Side-chain edits in an antibody Fv against a bacterial zinc ribbon domain-containing protein

The target was a bacterial zinc ribbon domain-containing protein: MSLLIEPVFSGPRKVLQQAHDILAAAHIASRLTLPKRTDSLLKVSREHADQARMLLARWNVPEGRVLSAVEAAFYFCPACHAALSDGALRCPACGAFVGDPHAL

The starting Fv, numbered sequentially along each chain: VH: QVQLVQSGAEVKKPGASVKVSCKASGYTFNSNKVHWVRQAPGQGLEYMGWINLKLDLTNYAQKFQGRVTMTRDTSISTVYMEVRRLRSDDTAVYYCATQDDYIDVWGQGTLVTVSS VL: DIVMTQSPSSLSASVGDRVTITCRASQNIDKFLHWYQHEPGKAPKLLIYAATKLQGGVTSRFSGSGSGTDFTLTISTLQPEDFATYYCLQDSIFPNTFGGGTKVDIK

Modelled complex:
């Protein structure tokens, strides 16, 4: 089971497409998404998230940003894994407080 | 304006290989990615894979893994797609296409016929 | 692989008709859905990208709608040059996958 839900990388669309290709060539499935923010997100399975982050960090693209597991939590509820809107204070699925991740 | 010109039609025997070329021409060659798509007679479009020219990477759809190789010669703005161990069901028109934000410019197609 | 279910597989229509073609994705692909027109013997032509955006140089008779899993291509007033086969393509999850195609024939 490989749900592609863990965000690992953000950036402009063209940079995200390159990151998508890097992961594809390493046989790591990934999904392009349209975000509520200005940047698009690249999502992988939780099982492959750390490997994806390592590959993309080694690529070291200036216009994109590898998202740590902590930063990725801003996009998912830590309790139930439901996707979160930008700026959400409460998880819409379970009600858990998910406050502004930049305040941490 | 980018144009893609493919090599001419080919007739092959089962078991042989075919190598189709796709040459970019025009004002600016900006594509960082070339896709290959085929259409067998009476069938729809079937995606084969891509070559990413900036990253020097390839990826193939599972059906073609192990039989297809995509390469390039940047000095002449050309990519190649080779299918090995041809079968009669590889008879198709093969298209190359470039991607800027989306797949938008296509070659004219190359008919490959595999017959005994 | 993402399965793109396109319907109808064929239709007959007259010049002036409104034509609607649908694609359904087996998983959420957001707006990573594109529509192509293909005539035999010619290269495919991009009509609509990102589900709803009209490609430059394409007549405004074509429009697209949808997001997620359900997508529609509409031809508002069918013209003689619109008799072709139409394909949706998703590029959210590799490999890219096409719908089965919709052949639009003259009635």
């Amino acid at each position: 089971m490989s749900l592609l839900i863990e965000p690992v990388f953000s950036g402009p669309r063209k940079v995200l497409q390159q990151a998508h290709d890097i992961l594809a060539a390493a046989h790591i499935a990934s999904r392009l998404t349209l975000p509520k923010r200005t940047d698009s997100l690249l999502k992988v399975s939780r099982e492959h998230a750390d490997q994806a982050r390592m590959l993309l960090a080694r690529w070291n693209v200036p216009e994109g940003r590898v998202l740590s597991a902590v930063e990725a939590a801003f996009y998912f509820c830590p309790a139930c894994h439901a996707a979160l809107s930008d700026g959400a204070l409460r998880c819409p699925a379970c009600g858990a407080f998910v406050g502004d991740p930049h305040a941490l | 304006q980018v144009q893609l010109v493919q090599s001419g039609a080919e007739v092959k025997k089962p078991g042989a290989s075919v190598k189709v070329s796709c040459k970019a021409s025009g004002y600016t060659f900006n594509s960082n990615k070339v896709h290959w798509v085929r259409q067998a007679p009476g069938q729809g479009l079937e995606y084969m894979g891509w070559i990413n020219l900036k990253l020097d990477l390839t990826n193939y759809a599972q059906k073609f893994q192990g039989r297809v190789t995509m390469t390039r010669d940047t000095s002449i703005s050309t990519v190649y797609m080779e299918v090995r161990r041809l079968r009669s069901d590889d008879t198709a028109v093969y298209y190359c296409a470039t991607q800027d934000d989306y797949i938008d410019v296509w070659g004219q197609g190359t008919l490959v016929t595999v017959s005994s | 692989d993402i399965v793109m279910t396109q319907s109808p597989s064929s239709l007959s229509a007259s010049v002036g008709d409104r034509v609607t073609i649908t694609c359904r994705a087996s998983q959420n692909i957001d707006k990573f859905l594109h529509w192509y027109q293909h005539e035999p013997g010619k290269a495919p032509k991009l009509l609509i990208y990102a589900a709803t955006k009209l490609q430059g140089g394409v007549t405004s008779r074509f429009s697209g709608s949808g997001s997620g899993t359900d997508f529609t291509l509409t031809i508002s007033t069918l013209q003689p040059e619109d008799f072709a086969t139409y394909y949706c393509l998703q590029d959210s999850i590799f490999p890219n996958t096409f719908g089965g195609g919709t052949k639009v024939d003259i009635k």

All structures and binding changes were predicted computationally, and none was confirmed by measurement.

The first step was heavy T58I. With it in place, the binder was predicted to bind better. The starting Fv could not be placed reliably on the target, and the new Ile58, in CDR-H2, only grazed target Ala25, so direct contact hardly explained the gain. This variant became the baseline.

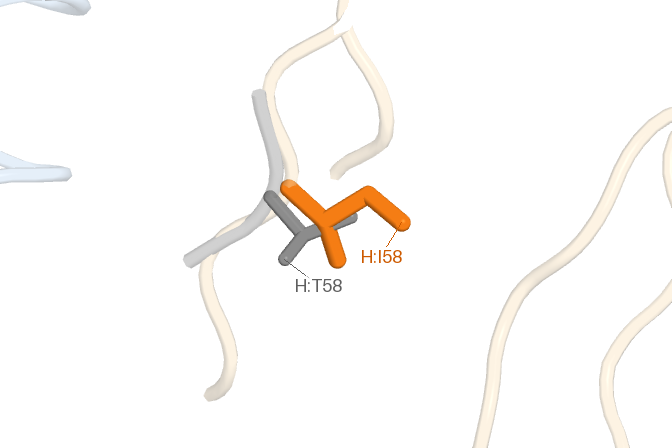
Heavy T58I, with no target residue near enough to draw; close-ups show the old side chain in gray, the new in orange and target residues in blue. Dashes in these pictures mark polar contacts in a single prediction; the text follows the consensus of the predictions, so the two can differ.

Upon light F32V, the modelled complex formed more readily. Both side chains at this CDR-L1 position rested against target Leu32, Thr33 and Leu34, suggesting that valine supplied the same nonpolar contact with less crowding. The edit was kept.

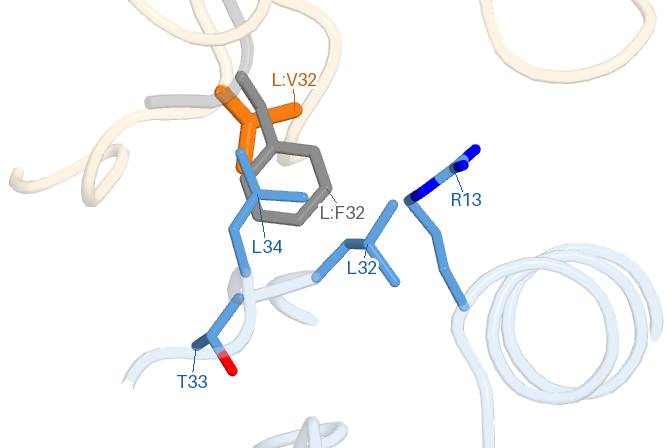
Light F32V with target Arg13, Leu32, Thr33 and Leu34.

Heavy K33Y/N52T with light F94I was expected to make binding far weaker. In the baseline, heavy Lys33 formed a salt bridge with target Asp21, heavy Asn52 hydrogen-bonded to the same residue, and light Phe94 lay against target Ala24. The variant had no reliable pose and was dropped. Disturbing both partners of Asp21 was a plausible cause, although no edit was isolated.

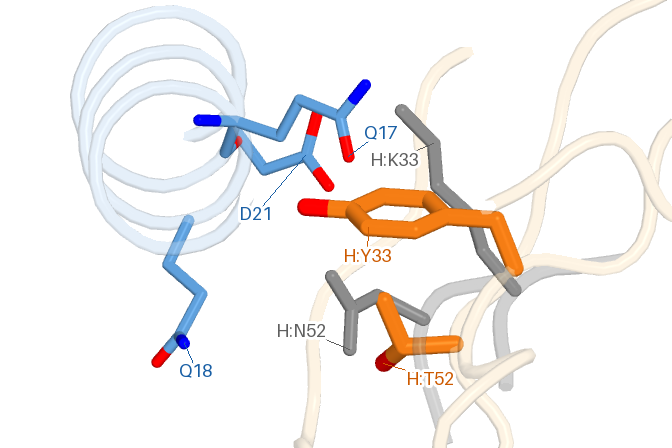
Heavy K33Y/N52T laid onto the baseline pose, with target Gln17, Gln18 and Asp21.

With heavy K54N in place, predicted binding was about the same. This CDR-H2 residue traded packing against target Gln18 for a hydrogen bond to it, while light Val32 lost touch with target Thr33. The baseline was unchanged.

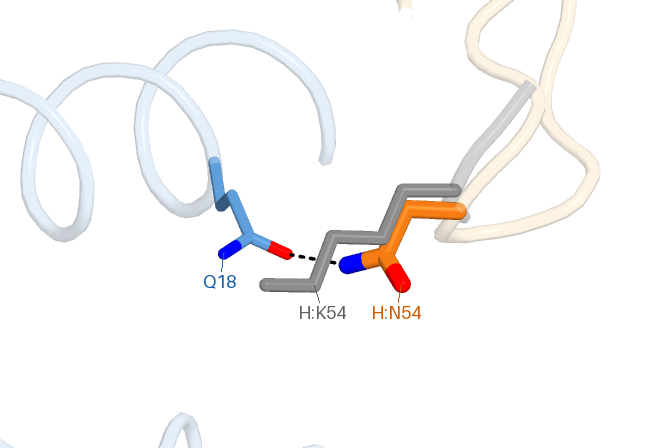
Heavy K54N with target Gln18.

Upon heavy F29L/W50R with light T52D, the complex was predicted to form more readily. Heavy Trp50 had merely packed against target Asp21, whereas Arg50 formed a salt bridge with it. Heavy Lys33 and Asn52 gained hydrogen bonds to the target's Gln17 backbone and Gln18, respectively, although heavy Leu57 left target Trp59 and heavy Asn59 lost a bond to the target's Ala24 backbone. Neither heavy 29 nor light 52 touched the target steadily. The new charge pair was an attractive explanation but was not tested alone, and all three edits entered the baseline.

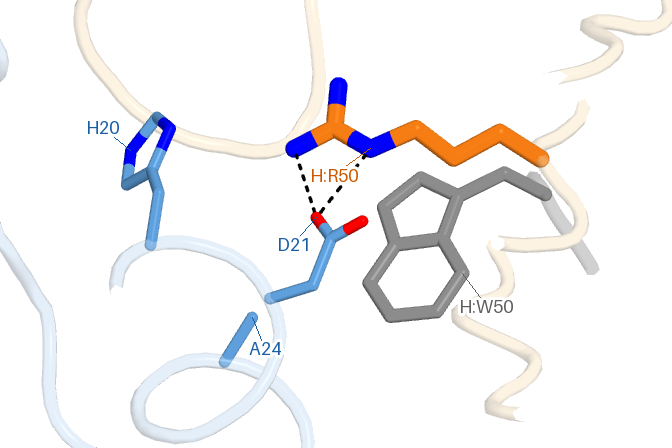
Heavy W50R with target His20, Asp21 and Ala24.

Heavy K54N, tried on this new baseline, was expected to make binding neither appreciably stronger nor weaker. Asparagine lay against target Gln18 as lysine had, so the positive charge appeared dispensable there. The edit was not kept.

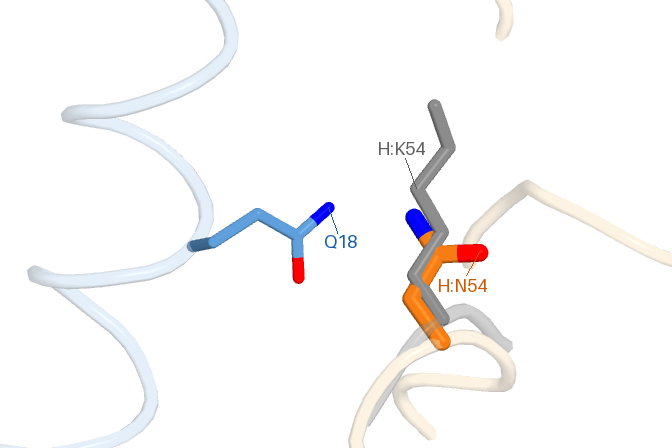
Heavy K54N in the updated baseline, with target Gln18.

With light D30N in place, the binder was predicted to bind far worse. Asp30, in CDR-L1, had formed a salt bridge with target Arg31. Asparagine still touched target Thr33 and added a hydrogen bond to the target's Leu34 backbone, but the bridge disappeared, as did the contacts of heavy Asn59 with target Ala25. Because the two side chains are nearly the same size, the lost charge was the likely cause. Asp30 was retained.

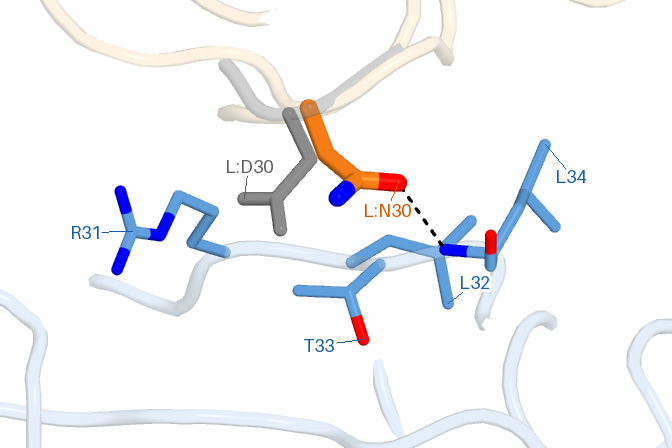
Light D30N with target Arg31, Leu32, Thr33 and Leu34.

Upon heavy N59G, the modelled complex formed less readily. Asn59, in CDR-H2, had hydrogen-bonded to the backbone of target Asp21 and Ala25 and packed against target Ala24 and Ala25. Glycine, lacking a side chain, kept none of these contacts, which probably loosened the hold on this helix. Target Arg13 also switched its salt bridge from heavy Asp101 to light Asp91. The edit was discarded.

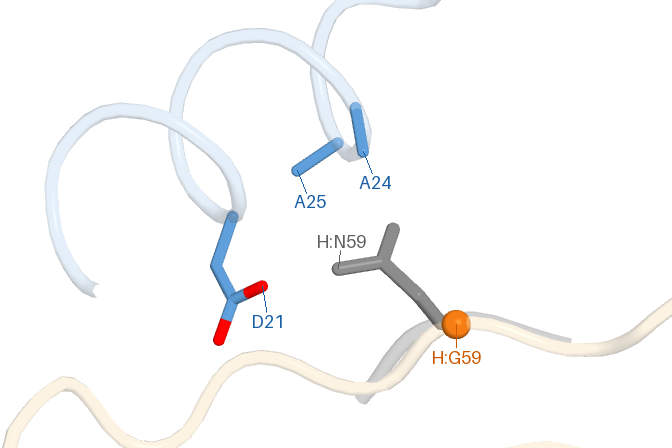
Heavy N59G with target Asp21, Ala24 and Ala25.

Heavy L57Y was expected to make binding weaker. Tyrosine covered target Ile22 and Ala25 just as leucine had, while elsewhere heavy Arg50 gained a hydrogen bond to target His20 and heavy Asp101 stopped packing against target Arg13. The contacts gave no clear reason, though this small nonpolar patch may suit an aliphatic side chain better than a bulky phenol. Leu57 stayed.

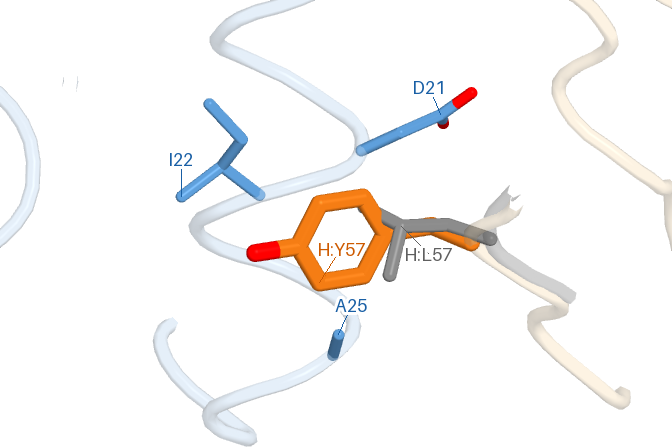
Heavy L57Y with target Asp21, Ile22 and Ala25.

With heavy D101K in place, predicted binding was far worse. Asp101, in CDR-H3, had formed salt bridges with target Arg13 and Lys14, and its backbone had hydrogen-bonded to target Gln17. The variant could not be placed reliably, presumably because lysine brought a positive charge up to two others. It was set aside.

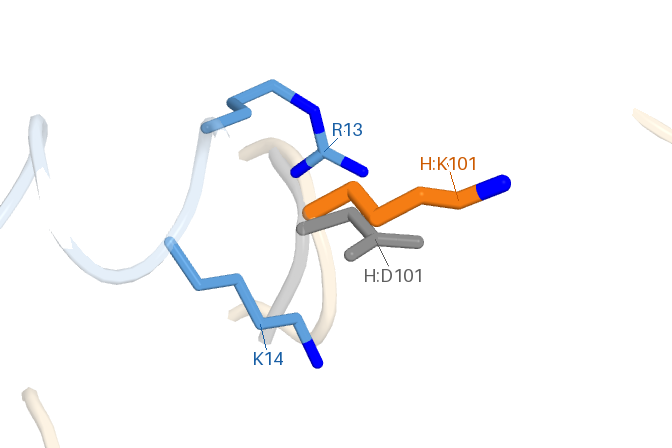
Heavy D101K laid onto the baseline pose, with target Arg13 and Lys14.

Upon heavy D101P, the complex was predicted to form less readily. Proline preserved the packing against target Arg13 and the backbone bond to target Gln17, but both salt bridges were lost, along with a hydrogen bond from heavy Tyr102 to Arg13. The milder penalty suggested that removing the charge cost less than reversing it. Asp101 remained.

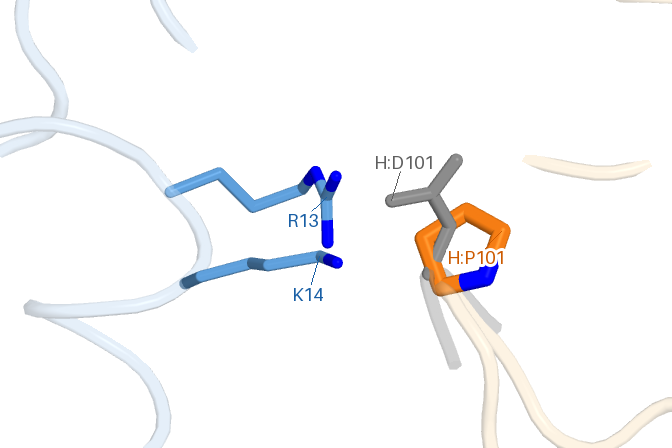
Heavy D101P with target Arg13 and Lys14.

Heavy N52Y was expected to make binding far weaker. Asn52, in CDR-H2, had hydrogen-bonded to both target Gln18 and Asp21, and tyrosine kept only the bond to Asp21. Heavy Lys33 also lost its contacts with target Gln17 and its packing against Asp21, as though the ring had pushed it aside. The baseline stood.

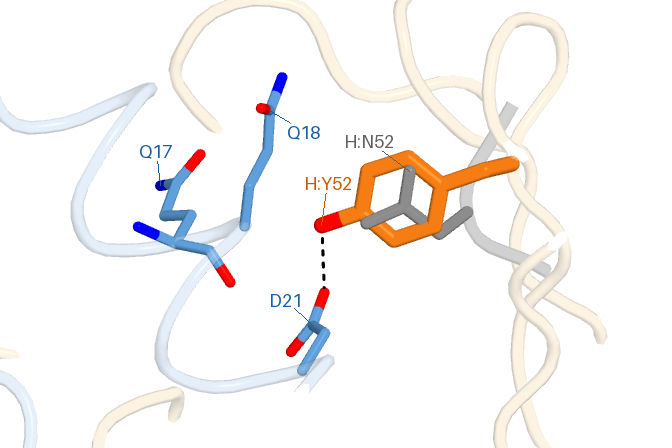
Heavy N52Y with target Gln17, Gln18 and Asp21.

With heavy K33L and light N28E/I93E in place, the binder was predicted to bind far worse. Heavy Leu33 scarcely reached target Gln17 and Asp21, forfeiting lysine's hydrogen bond and salt bridge. Light Asn28 and Ile93 had both packed against target Arg31, but neither glutamate paired with it: Glu28 only brushed it, and Glu93 retained just the contact with target Leu4. The loss could not be assigned to one edit, and none was kept.

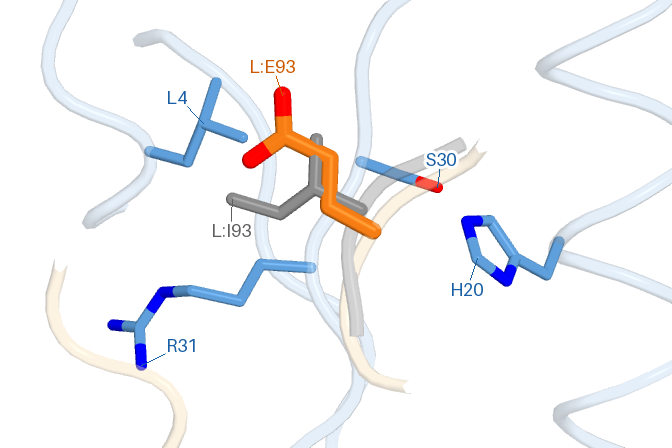
Light I93E with target Leu4, His20, Ser30 and Arg31.

Upon heavy N52H, the modelled complex formed far less readily. Like tyrosine, histidine held target Asp21 but lost the hydrogen bond to target Gln18, and heavy Lys33 gave up the same contacts. Both results pointed to a site too tight for a ring, and Asn52 was retained.

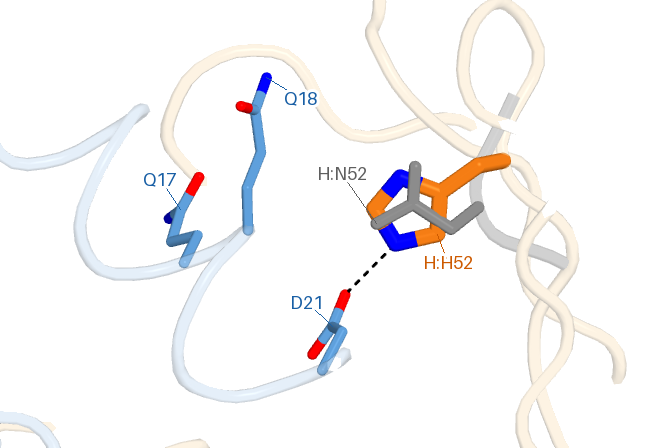
Heavy N52H with target Gln17, Gln18 and Asp21.

Light V32I was expected to make binding weaker. Isoleucine reached target Leu32 as well as Thr33 and Leu34, yet heavy Asp101 lost its packing and heavy Tyr102 its hydrogen bond with target Arg13. Since valine had also outperformed phenylalanine, extra bulk here may have disturbed the neighboring CDR-H3 contacts. Val32 stayed.

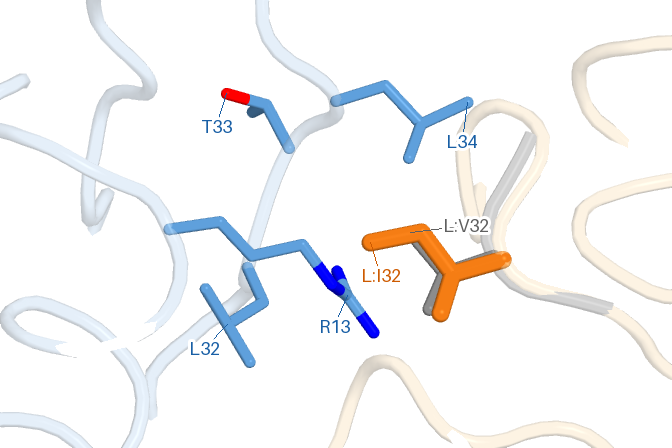
Light V32I with target Arg13, Leu32, Thr33 and Leu34.

With heavy K54N and light K31G/N96D in place, the binder was predicted to bind better. Light Lys31 had sat near the like-charged target Lys36, and glycine removed that potential repulsion while just touching target Leu34. Heavy Asn54 skimmed target Gln18, and light 96 made no steady contact before or after. Light Asp30 and Ala50 gained packing against target Arg31 and Leu34, respectively, and light Asp91 replaced heavy Asp101 in the salt bridge with target Arg13. K54N alone had twice made little difference, which implicated the light edits without separating them. All three joined the baseline.

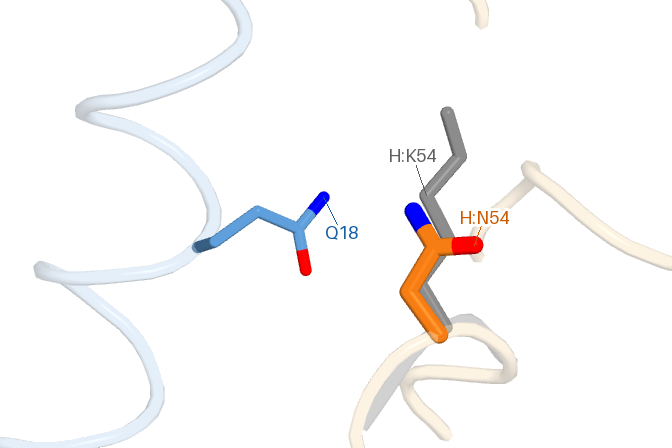
Heavy K54N with target Gln18.

Upon heavy S31D, the complex was predicted to form about as readily. Neither side chain at this CDR-H1 position touched the target steadily, so the added charge apparently found no partner. The edit was not kept.

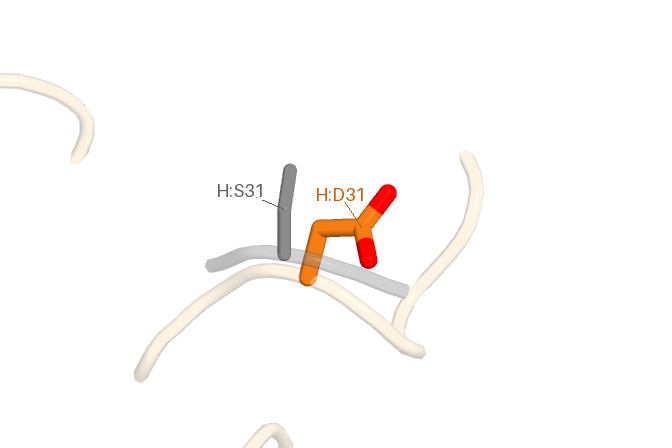
Heavy S31D, with no target residue near enough to draw.

The best design carried heavy F29L/W50R/K54N/T58I and light K31G/F32V/T52D/N96D. It had a confidently modelled interface and was predicted to bind far better than the starting Fv: VH: QVQLVQSGAEVKKPGASVKVSCKASGYTLNSNKVHWVRQAPGQGLEYMGRINLNLDLINYAQKFQGRVTMTRDTSISTVYMEVRRLRSDDTAVYYCATQDDYIDVWGQGTLVTVSS VL: DIVMTQSPSSLSASVGDRVTITCRASQNIDGVLHWYQHEPGKAPKLLIYAADKLQGGVTSRFSGSGSGTDFTLTISTLQPEDFATYYCLQDSIFPDTFGGGTKVDIK

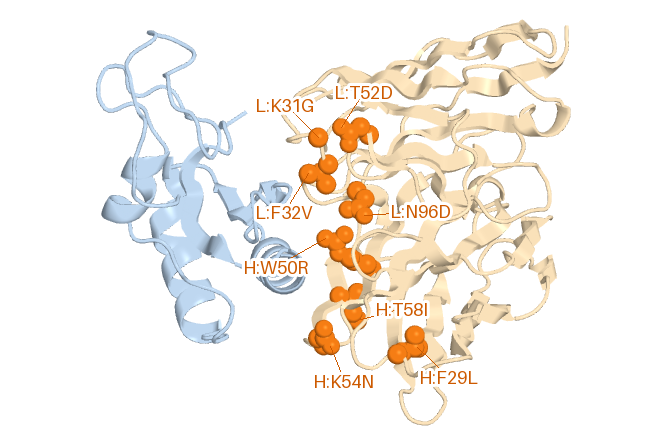
The final complex, with the target in pale blue, the binder in pale orange and side chains that differ from the start as orange spheres.

Overall, the predictions favored charge complementarity and closely fitting side chains. Target Asp21 was best met by positive residues at heavy 33 and 50, with a compact hydrogen-bonding asparagine at heavy 52. Farther along that helix, heavy Asn59 bonded to the backbone and aliphatic Leu57 covered target Ile22 and Ala25, supported by heavy Leu55 and light Phe94. The target's basic residues called for acids: light Asp30 for Arg31, and heavy Asp100, heavy Asp101 and light Asp91 around Arg13 and Lys14. The target stretch from Arg31 to Leu34 favored a small valine at light 32, with light Ser92 bonding to its backbone and light Ile93 packing against Arg31.

The predictions disfavored rings at heavy 52, tyrosine at heavy 57, glycine at heavy 59, extra bulk at light 32, and loss of the negative charge at light 30 or heavy 101. They argued strongly against a positive charge at heavy 101 and, less certainly, against one at light 31.